A phenylalanine beside a short loop is the most distinctive residue of this site on the target, a YlbF family regulator, and the rest of the site is mostly helical. The binder was a 123-residue nanobody, numbered sequentially rather than by an antibody scheme. All structures were predicted, and every effect on binding was a computational judgment of the modelled interface, not a measurement.

Target sequence: MDQLHQLSGELQRNHTMLASATNFIQAQTMRKRVDELTAEQSRLMDELVELYPDAEARDRYRALSSRIEELQKQIKTSQDIQELRELEGKIESTVGEWVHHFQSMVAALMGAPPPQNA

Starting nanobody: QVQLQESGGGLVQAGGSLRLSCTTSGLIDRIIYESWFRQAPGEEREFVGAILRKSDSTDYADSVKGRFTISRDNAKNTFYLQMNSLKTEDTAVYYCAALASLHPRFGPPIDYWGQGTQVTVSS

Predicted starting complex, target first:
Amino acid sequence: MDQLHQLSGELQRNHTMLASATNFIQAQTMRKRVDELTAEQSRLMDELVELYPDAEARDRYRALSSRIEELQKQIKTSQDIQELRELEGKIESTVGEWVHHFQSMVAALMGAPPPQNA
Amino acid sequence: QVQLQESGGGLVQAGGSLRLSCTTSGLIDRIIYESWFRQAPGEEREFVGAILRKSDSTDYADSVKGRFTISRDNAKNTFYLQMNSLKTEDTAVYYCAALASLHPRFGPPIDYWGQGTQVTVSS
Repeated sequence: MDQLHQLSGELQRNHTMLASATNFIQAQTMRKRVDELTAEQSRLMDELVELYPDAEARDRYRALSSRIEELQKQIKTSQDIQELRELEGKIESTVGEWVHHFQSMVAALMGAPPPQNA
Repeated sequence: QVQLQESGGGLVQAGGSLRLSCTTSGLIDRIIYESWFRQAPGEEREFVGAILRKSDSTDYADSVKGRFTISRDNAKNTFYLQMNSLKTEDTAVYYCAALASLHPRFGPPIDYWGQGTQVTVSS
């Protein structure tokens, strides 16, 4: 949990730096850093989800995490904008579901109310 | 959940000018930068240029520097590609795009794409 809080804080700072970029080279550098941090976040979350008692919740999380990895690989290798448009909808939906599901699992473990995002 | 729609494509003679528009909607306060890409038949996509949301700083591919200009009108939620001194090799489908952060603490930023508008430059 402490590692997750630290990583989430670092990710928020780097998202803010990306949004505040003043030139495109800086924006591209910060985007790469955010992508690296989100990969680390995914690996840490995969480890932490193993501690949850609810098998259905763990299985759902793992399915979402695996799907995101597959979609990111397809996006990274695609040179066809029409294909990228199709993948955009899928990655957006899957990431949104992943965030919501993980936040709900963390809230339930800590006895906090569910997140009210989206 | 950023929607993009291009307009302004068409047929133009070499040496001419054309302005493309891209209207944005949805979670526009999450947009980090907007950009233009193009793709000709049988070719890989090509970056054309980008404009940062906060600073209005722009960047361009070498092939279009000095000929193309990107600008944004925040009151209309629209950004533009002004194309001057057009060449036949500029013929392509032009796509607008945006990079946006879905969440400030979780997950990666997402690229969003428009549907494309055809630009044809005749000699």

The starting nanobody surrounded that phenylalanine, target F24, with Y33, F47, A50, L52 and D59. Its CDR3 lay across the helices, and framework residues covered target I81, L84 and R85. Each design was compared with its parent, the best sequence up to that point. All mutations were in the binder.

L52S sharply lowered computed binding. In CDR2, L52 had rested against target A21, T22, N23 and F24, and with serine the nanobody could not be placed reliably. In this parent, the leucine's bulk may have been needed to cover that patch.

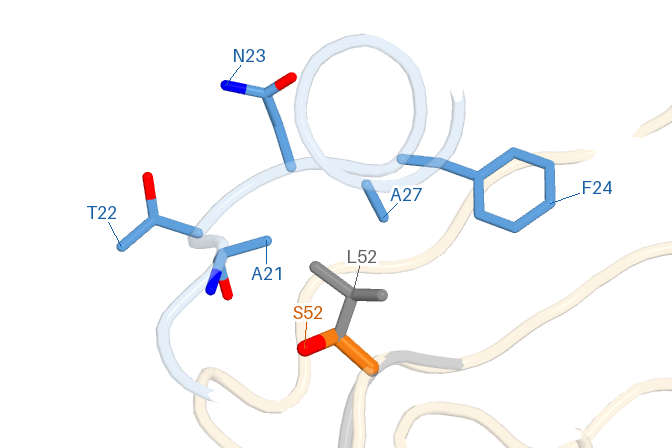
L52S laid onto the parent's pose near target A21 to F24, with the old side chain gray, the new one orange and target residues blue. These views use one predicted model apiece and draw its polar contacts as dashes; only those that persist from model to model count as bonds in the text.

L52N with P108L was predicted to destabilize the complex severely. No dependable pose emerged. Asparagine put a polar group against the same patch, while leucine replaced a rigid CDR3 proline that had touched target T38 and V95. Either could have been responsible.

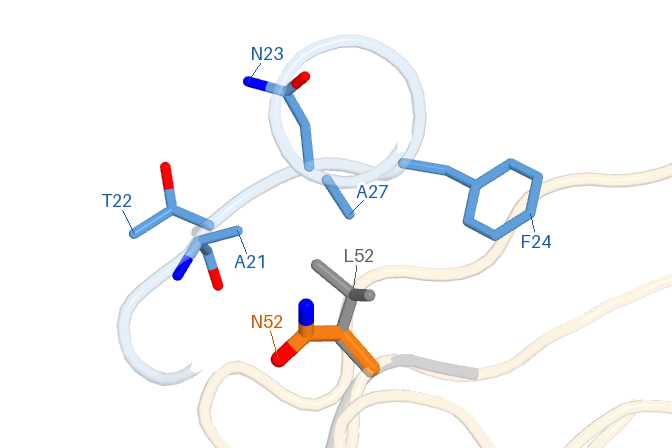
L52N laid onto the parent's pose beside target A21 to F24 and A27.

With L99I and F106L, both in CDR3, computed binding fell steeply. I99 kept the contact with target R31, but residue 106 moved from target V99 and Q103 to I91 and V95. The whole nanobody shifted, breaking the hydrogen bond from its Y33 to target R31. The aromatic ring may have helped hold the loop in register.

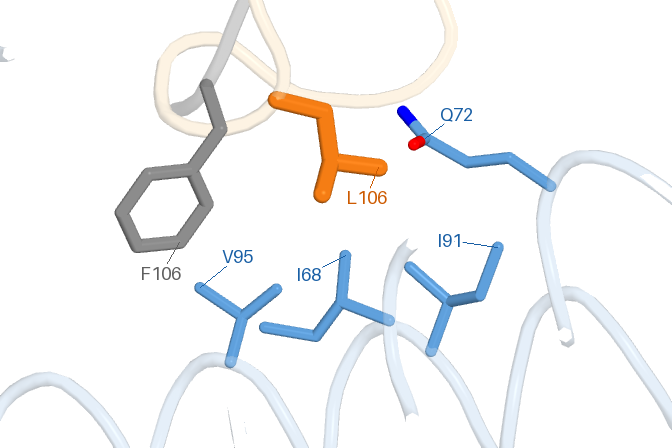
F106L near target I68, Q72, I91 and V95, with the parent laid onto the new pose.

The CDR3 pair L102N and Y112T also brought a large drop in computed binding. L102 had lain against target E92 and V95, and Y112 had touched E88 and hydrogen-bonded to E92. In a displaced pose, N102 only grazed target Q72 and T112 had no lasting partner. The smaller polar residues probably could not cover this helix.

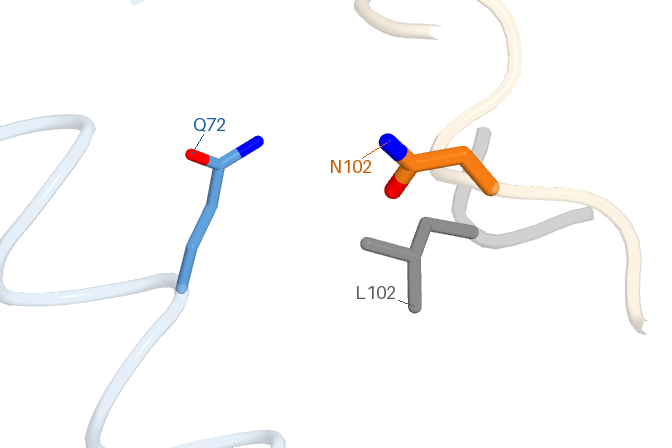
L102N near target Q72, with the parent laid onto the new pose.

L99A with L102S was predicted to be strongly destabilizing. A99 hardly reached target R31, and S102 kept only a faint contact with target V95. Binder P109 gained contact with R31, but this apparently did not make up for shortening both leucines.

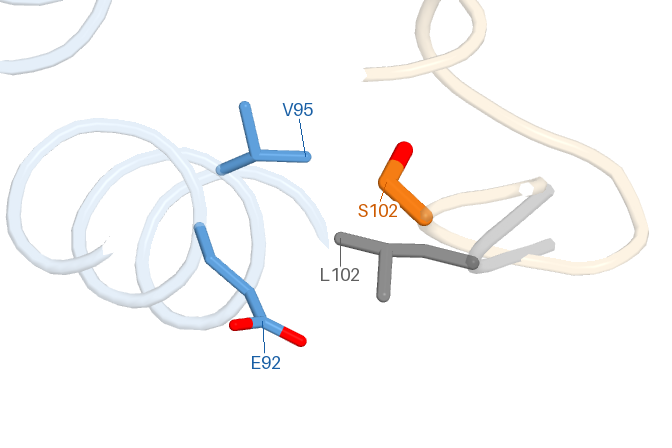
L102S beside target E92 and V95.

G107S lowered computed binding. The backbone hydrogen bond of this CDR3 residue switched from target Q41 to H15, and some framework contacts with target I81 and L84 were lost. Glycine may allow a loop shape or a close approach that a side chain hinders.

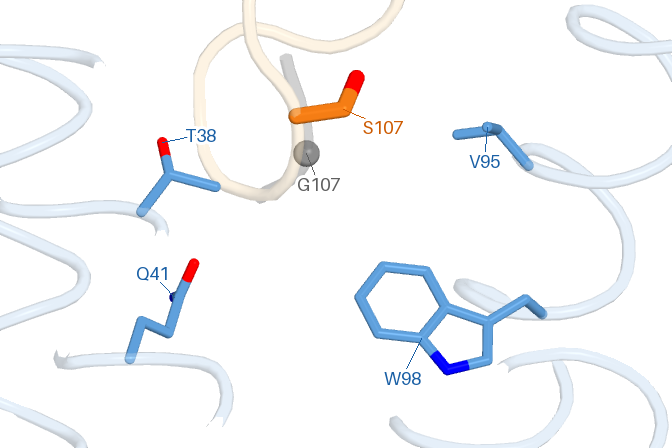
G107S among target T38, Q41, V95 and W98.

Computed binding went far down with S101L and D111L. In the parent's CDR3, S101 had hydrogen-bonded to target H15, and D111 had formed a salt bridge with target R31. Leucine can make neither interaction, a plausible reason why the model found no convincing pose.

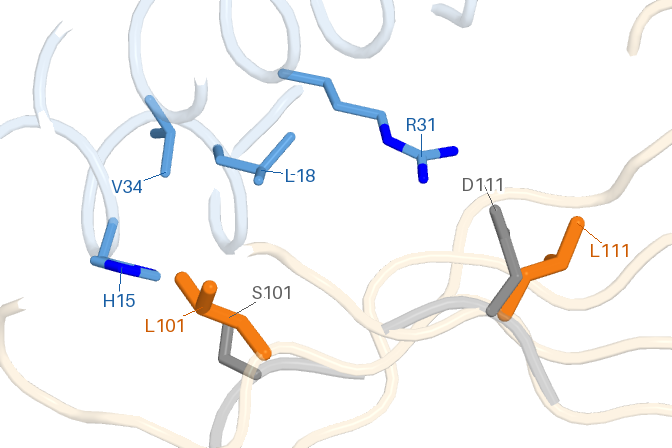
S101L and D111L laid onto the parent's pose near target H15, L18, R31 and V34.

L102F with F106L was predicted to destabilize the complex markedly. F102 left target E92 and V95 and merely brushed E88, while L106 again settled against target I91 and V95 in a shifted pose. Both designs containing F106L thus moved similarly, although neither tested it alone.

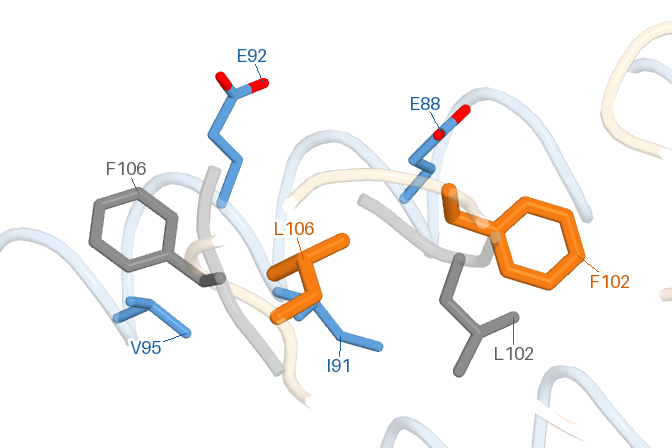
L102F and F106L near target E88, I91, E92 and V95, with the parent laid onto the new pose.

A50M raised computed binding. Alanine at this CDR2 position had touched only target F24, whereas methionine also reached target A27. Its long, flexible, nonpolar side chain probably filled space beside the ring. Binder L102 and I110 gained contacts with target I91 and E88, respectively, although binder Y33 left F24 and Q39 lost its hydrogen bonds. This design became the parent.

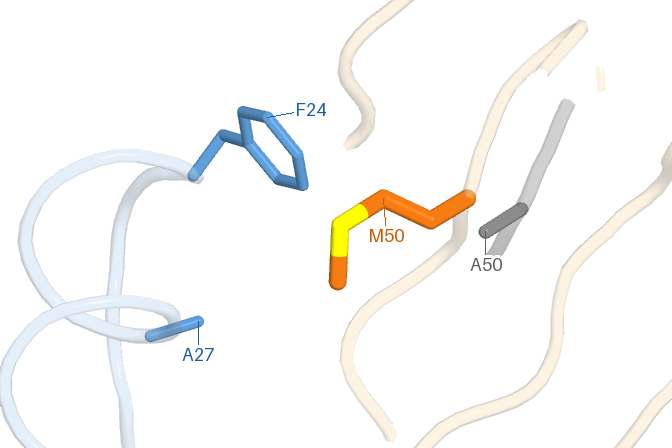
A50M beside target F24 and A27.

On the new parent, I32L was predicted to destabilize the complex. Both side chains at this CDR1 position lay against target L18 and A19, and the variant even gained a hydrogen bond from binder S101 to target H15. The contacts did not explain the decline.

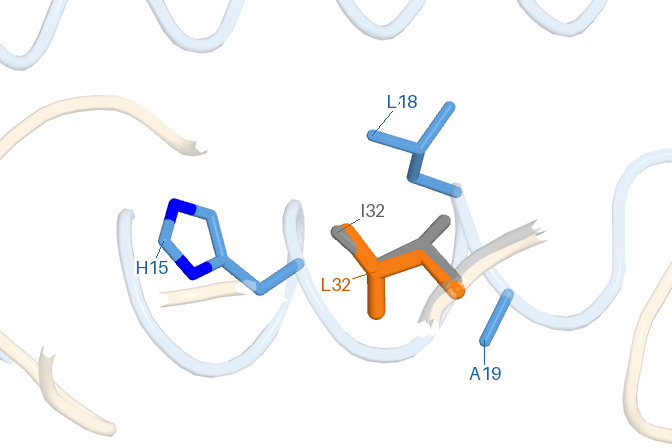
I32L beside target H15, L18 and A19.

Computed binding went down with I110V. In CDR3, isoleucine had sat against target E88 and I91, but valine only skimmed R31 and I91. Being one carbon shorter, it probably left the packing too loose.

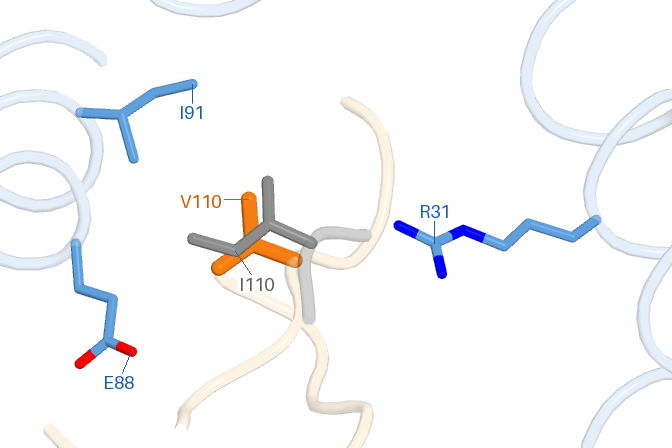
I110V near target R31, E88 and I91.

I32L together with L52S was predicted to stabilize the complex. L32 now touched target H15 as well as L18 and A19. In this parent, L52 had contacted only target A21; serine hydrogen-bonded to that residue's backbone and rested against target S20. Binder R53 gained a backbone hydrogen bond to target A19, and framework F37 reached target F24.

Each mutation had been unfavorable alone, although L52S had been tried only before M50 was present. With methionine covering target F24, a small polar residue at 52 may have been free to draw CDR2 closer to the target backbone. Whether it also needed L32 was not tested. Both mutations were carried forward in the new parent.

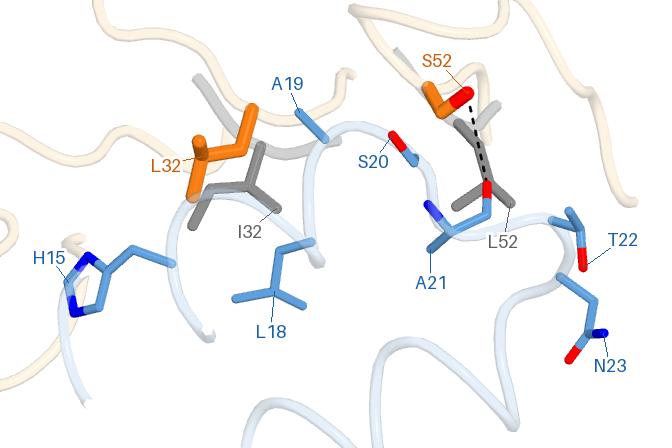
I32L and L52S along target H15 and L18 to N23.

S57R with P104I left computed binding essentially unchanged. In CDR2, arginine touched target T22 as serine had, while in CDR3, isoleucine gave up the proline's contact with target Q12. Gains and losses elsewhere in CDR3 may have balanced, and the parent was retained.

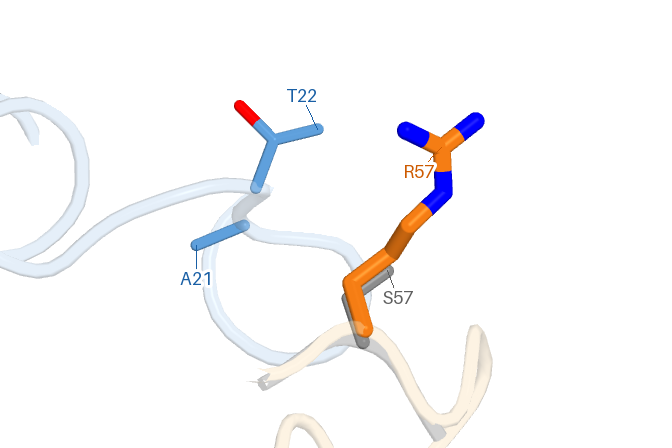
S57R beside target A21 and T22.

L99Q with R105L caused a large fall in computed binding. Binder L99 had lain against target L18 and R31, but glutamine scarcely touched V34. R105 had reached target S8 and hydrogen-bonded to Q12, whereas leucine turned to target H15. The pose moved, and binder L32 lost target L18 and A19. Swapping polar and nonpolar character may have been unsuitable at either position.

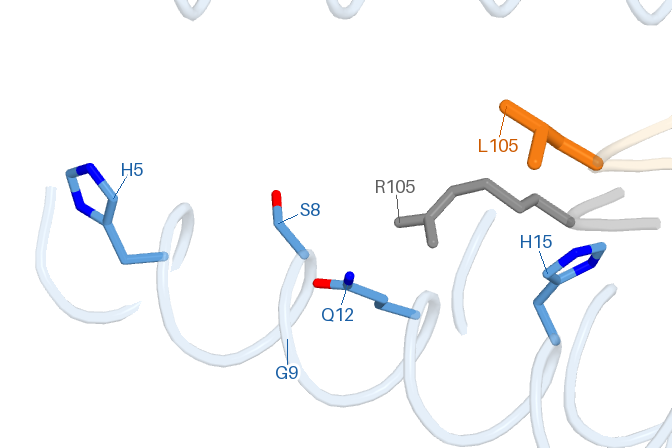
R105L near target H5, S8, G9, Q12 and H15.

H103S with G107D was predicted to destabilize the complex greatly. No trustworthy pose was obtained. Binder H103 had only grazed target H15 and V99, but the G107 backbone had hydrogen-bonded to target H15 and Q41. Given the earlier G107S result, the aspartate was the likelier cause, though it was not isolated.

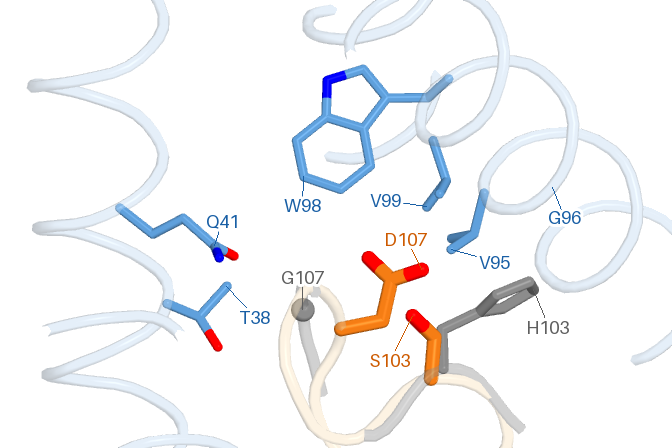
H103S and G107D laid onto the parent's pose near target T38, Q41, V95, W98 and V99.

The reversion M50A sent computed binding sharply down. Methionine had covered target N23 and F24, and without it the nanobody had no well-defined placement. As with L52S on the starting sequence, this left small residues at both 50 and 52, suggesting that the patch needed bulk from at least one.

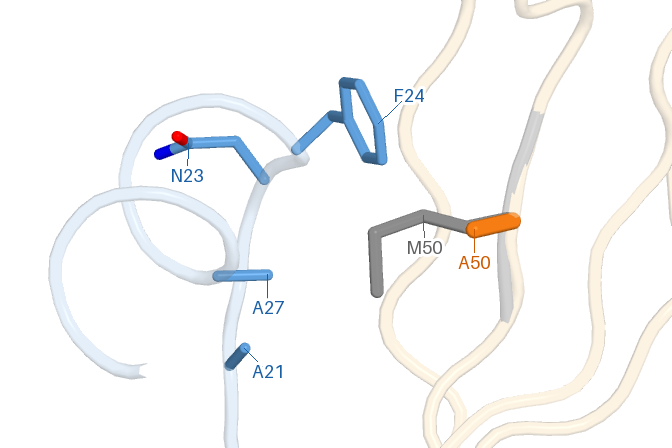
M50A laid onto the parent's pose near target A21, N23, F24 and A27.

S55T was predicted to be heavily destabilizing. In CDR2, serine had lightly touched target A19, S20 and A21, and threonine pressed against S20. The hydrogen bonds from binder S52 and R53 to the target backbone disappeared, as did that from binder Y33 to target R31. The added methyl group may have pushed the closely fitted loop away.

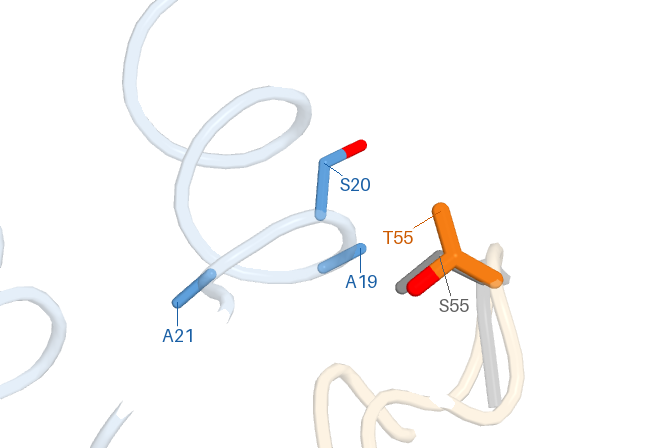
S55T beside target A19, S20 and A21.

The best design overall carried I32L, A50M and L52S. Its interface was modelled with confidence, and its computed binding was far above that of the starting nanobody.

Final nanobody: QVQLQESGGGLVQAGGSLRLSCTTSGLIDRILYESWFRQAPGEEREFVGMISRKSDSTDYADSVKGRFTISRDNAKNTFYLQMNSLKTEDTAVYYCAALASLHPRFGPPIDYWGQGTQVTVSS

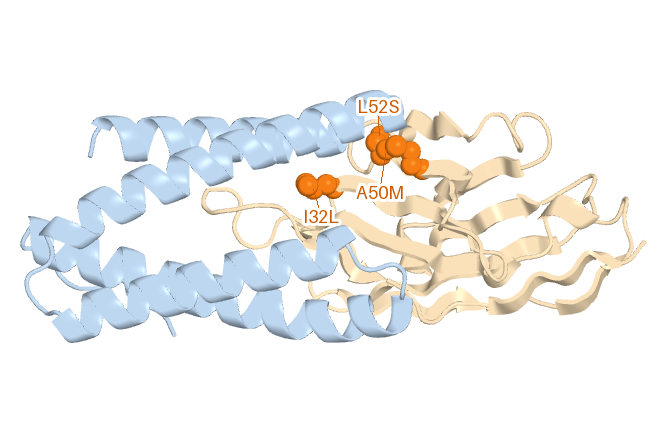
The final complex, with the target pale blue, the binder pale orange and the side chains that differ from the start as orange spheres.

The predictions favored a binder that covered target F24 with nonpolar bulk, here M50 alongside F37 and F47, and hydrogen-bonded CDR2 to the backbone of target A19 and A21. That arrangement went with serines at binder 52 and 55 and leucine at 32, and S52 was favorable only in the company of M50 and L32. In CDR3, single mutations supported glycine at 107 and isoleucine at 110. Paired mutations pointed less firmly to leucines at 99 and 102, aromatic rings at 106 and 112, and polar partners for target Q12, H15 and R31 in binder R105, S101 and D111. The framework contacts around target I81, L84 and R85 were not tested directly. The predictions disfavored small residues at both 50 and 52, branching at 55, a side chain at 107, and trimming the nonpolar residues of CDR3.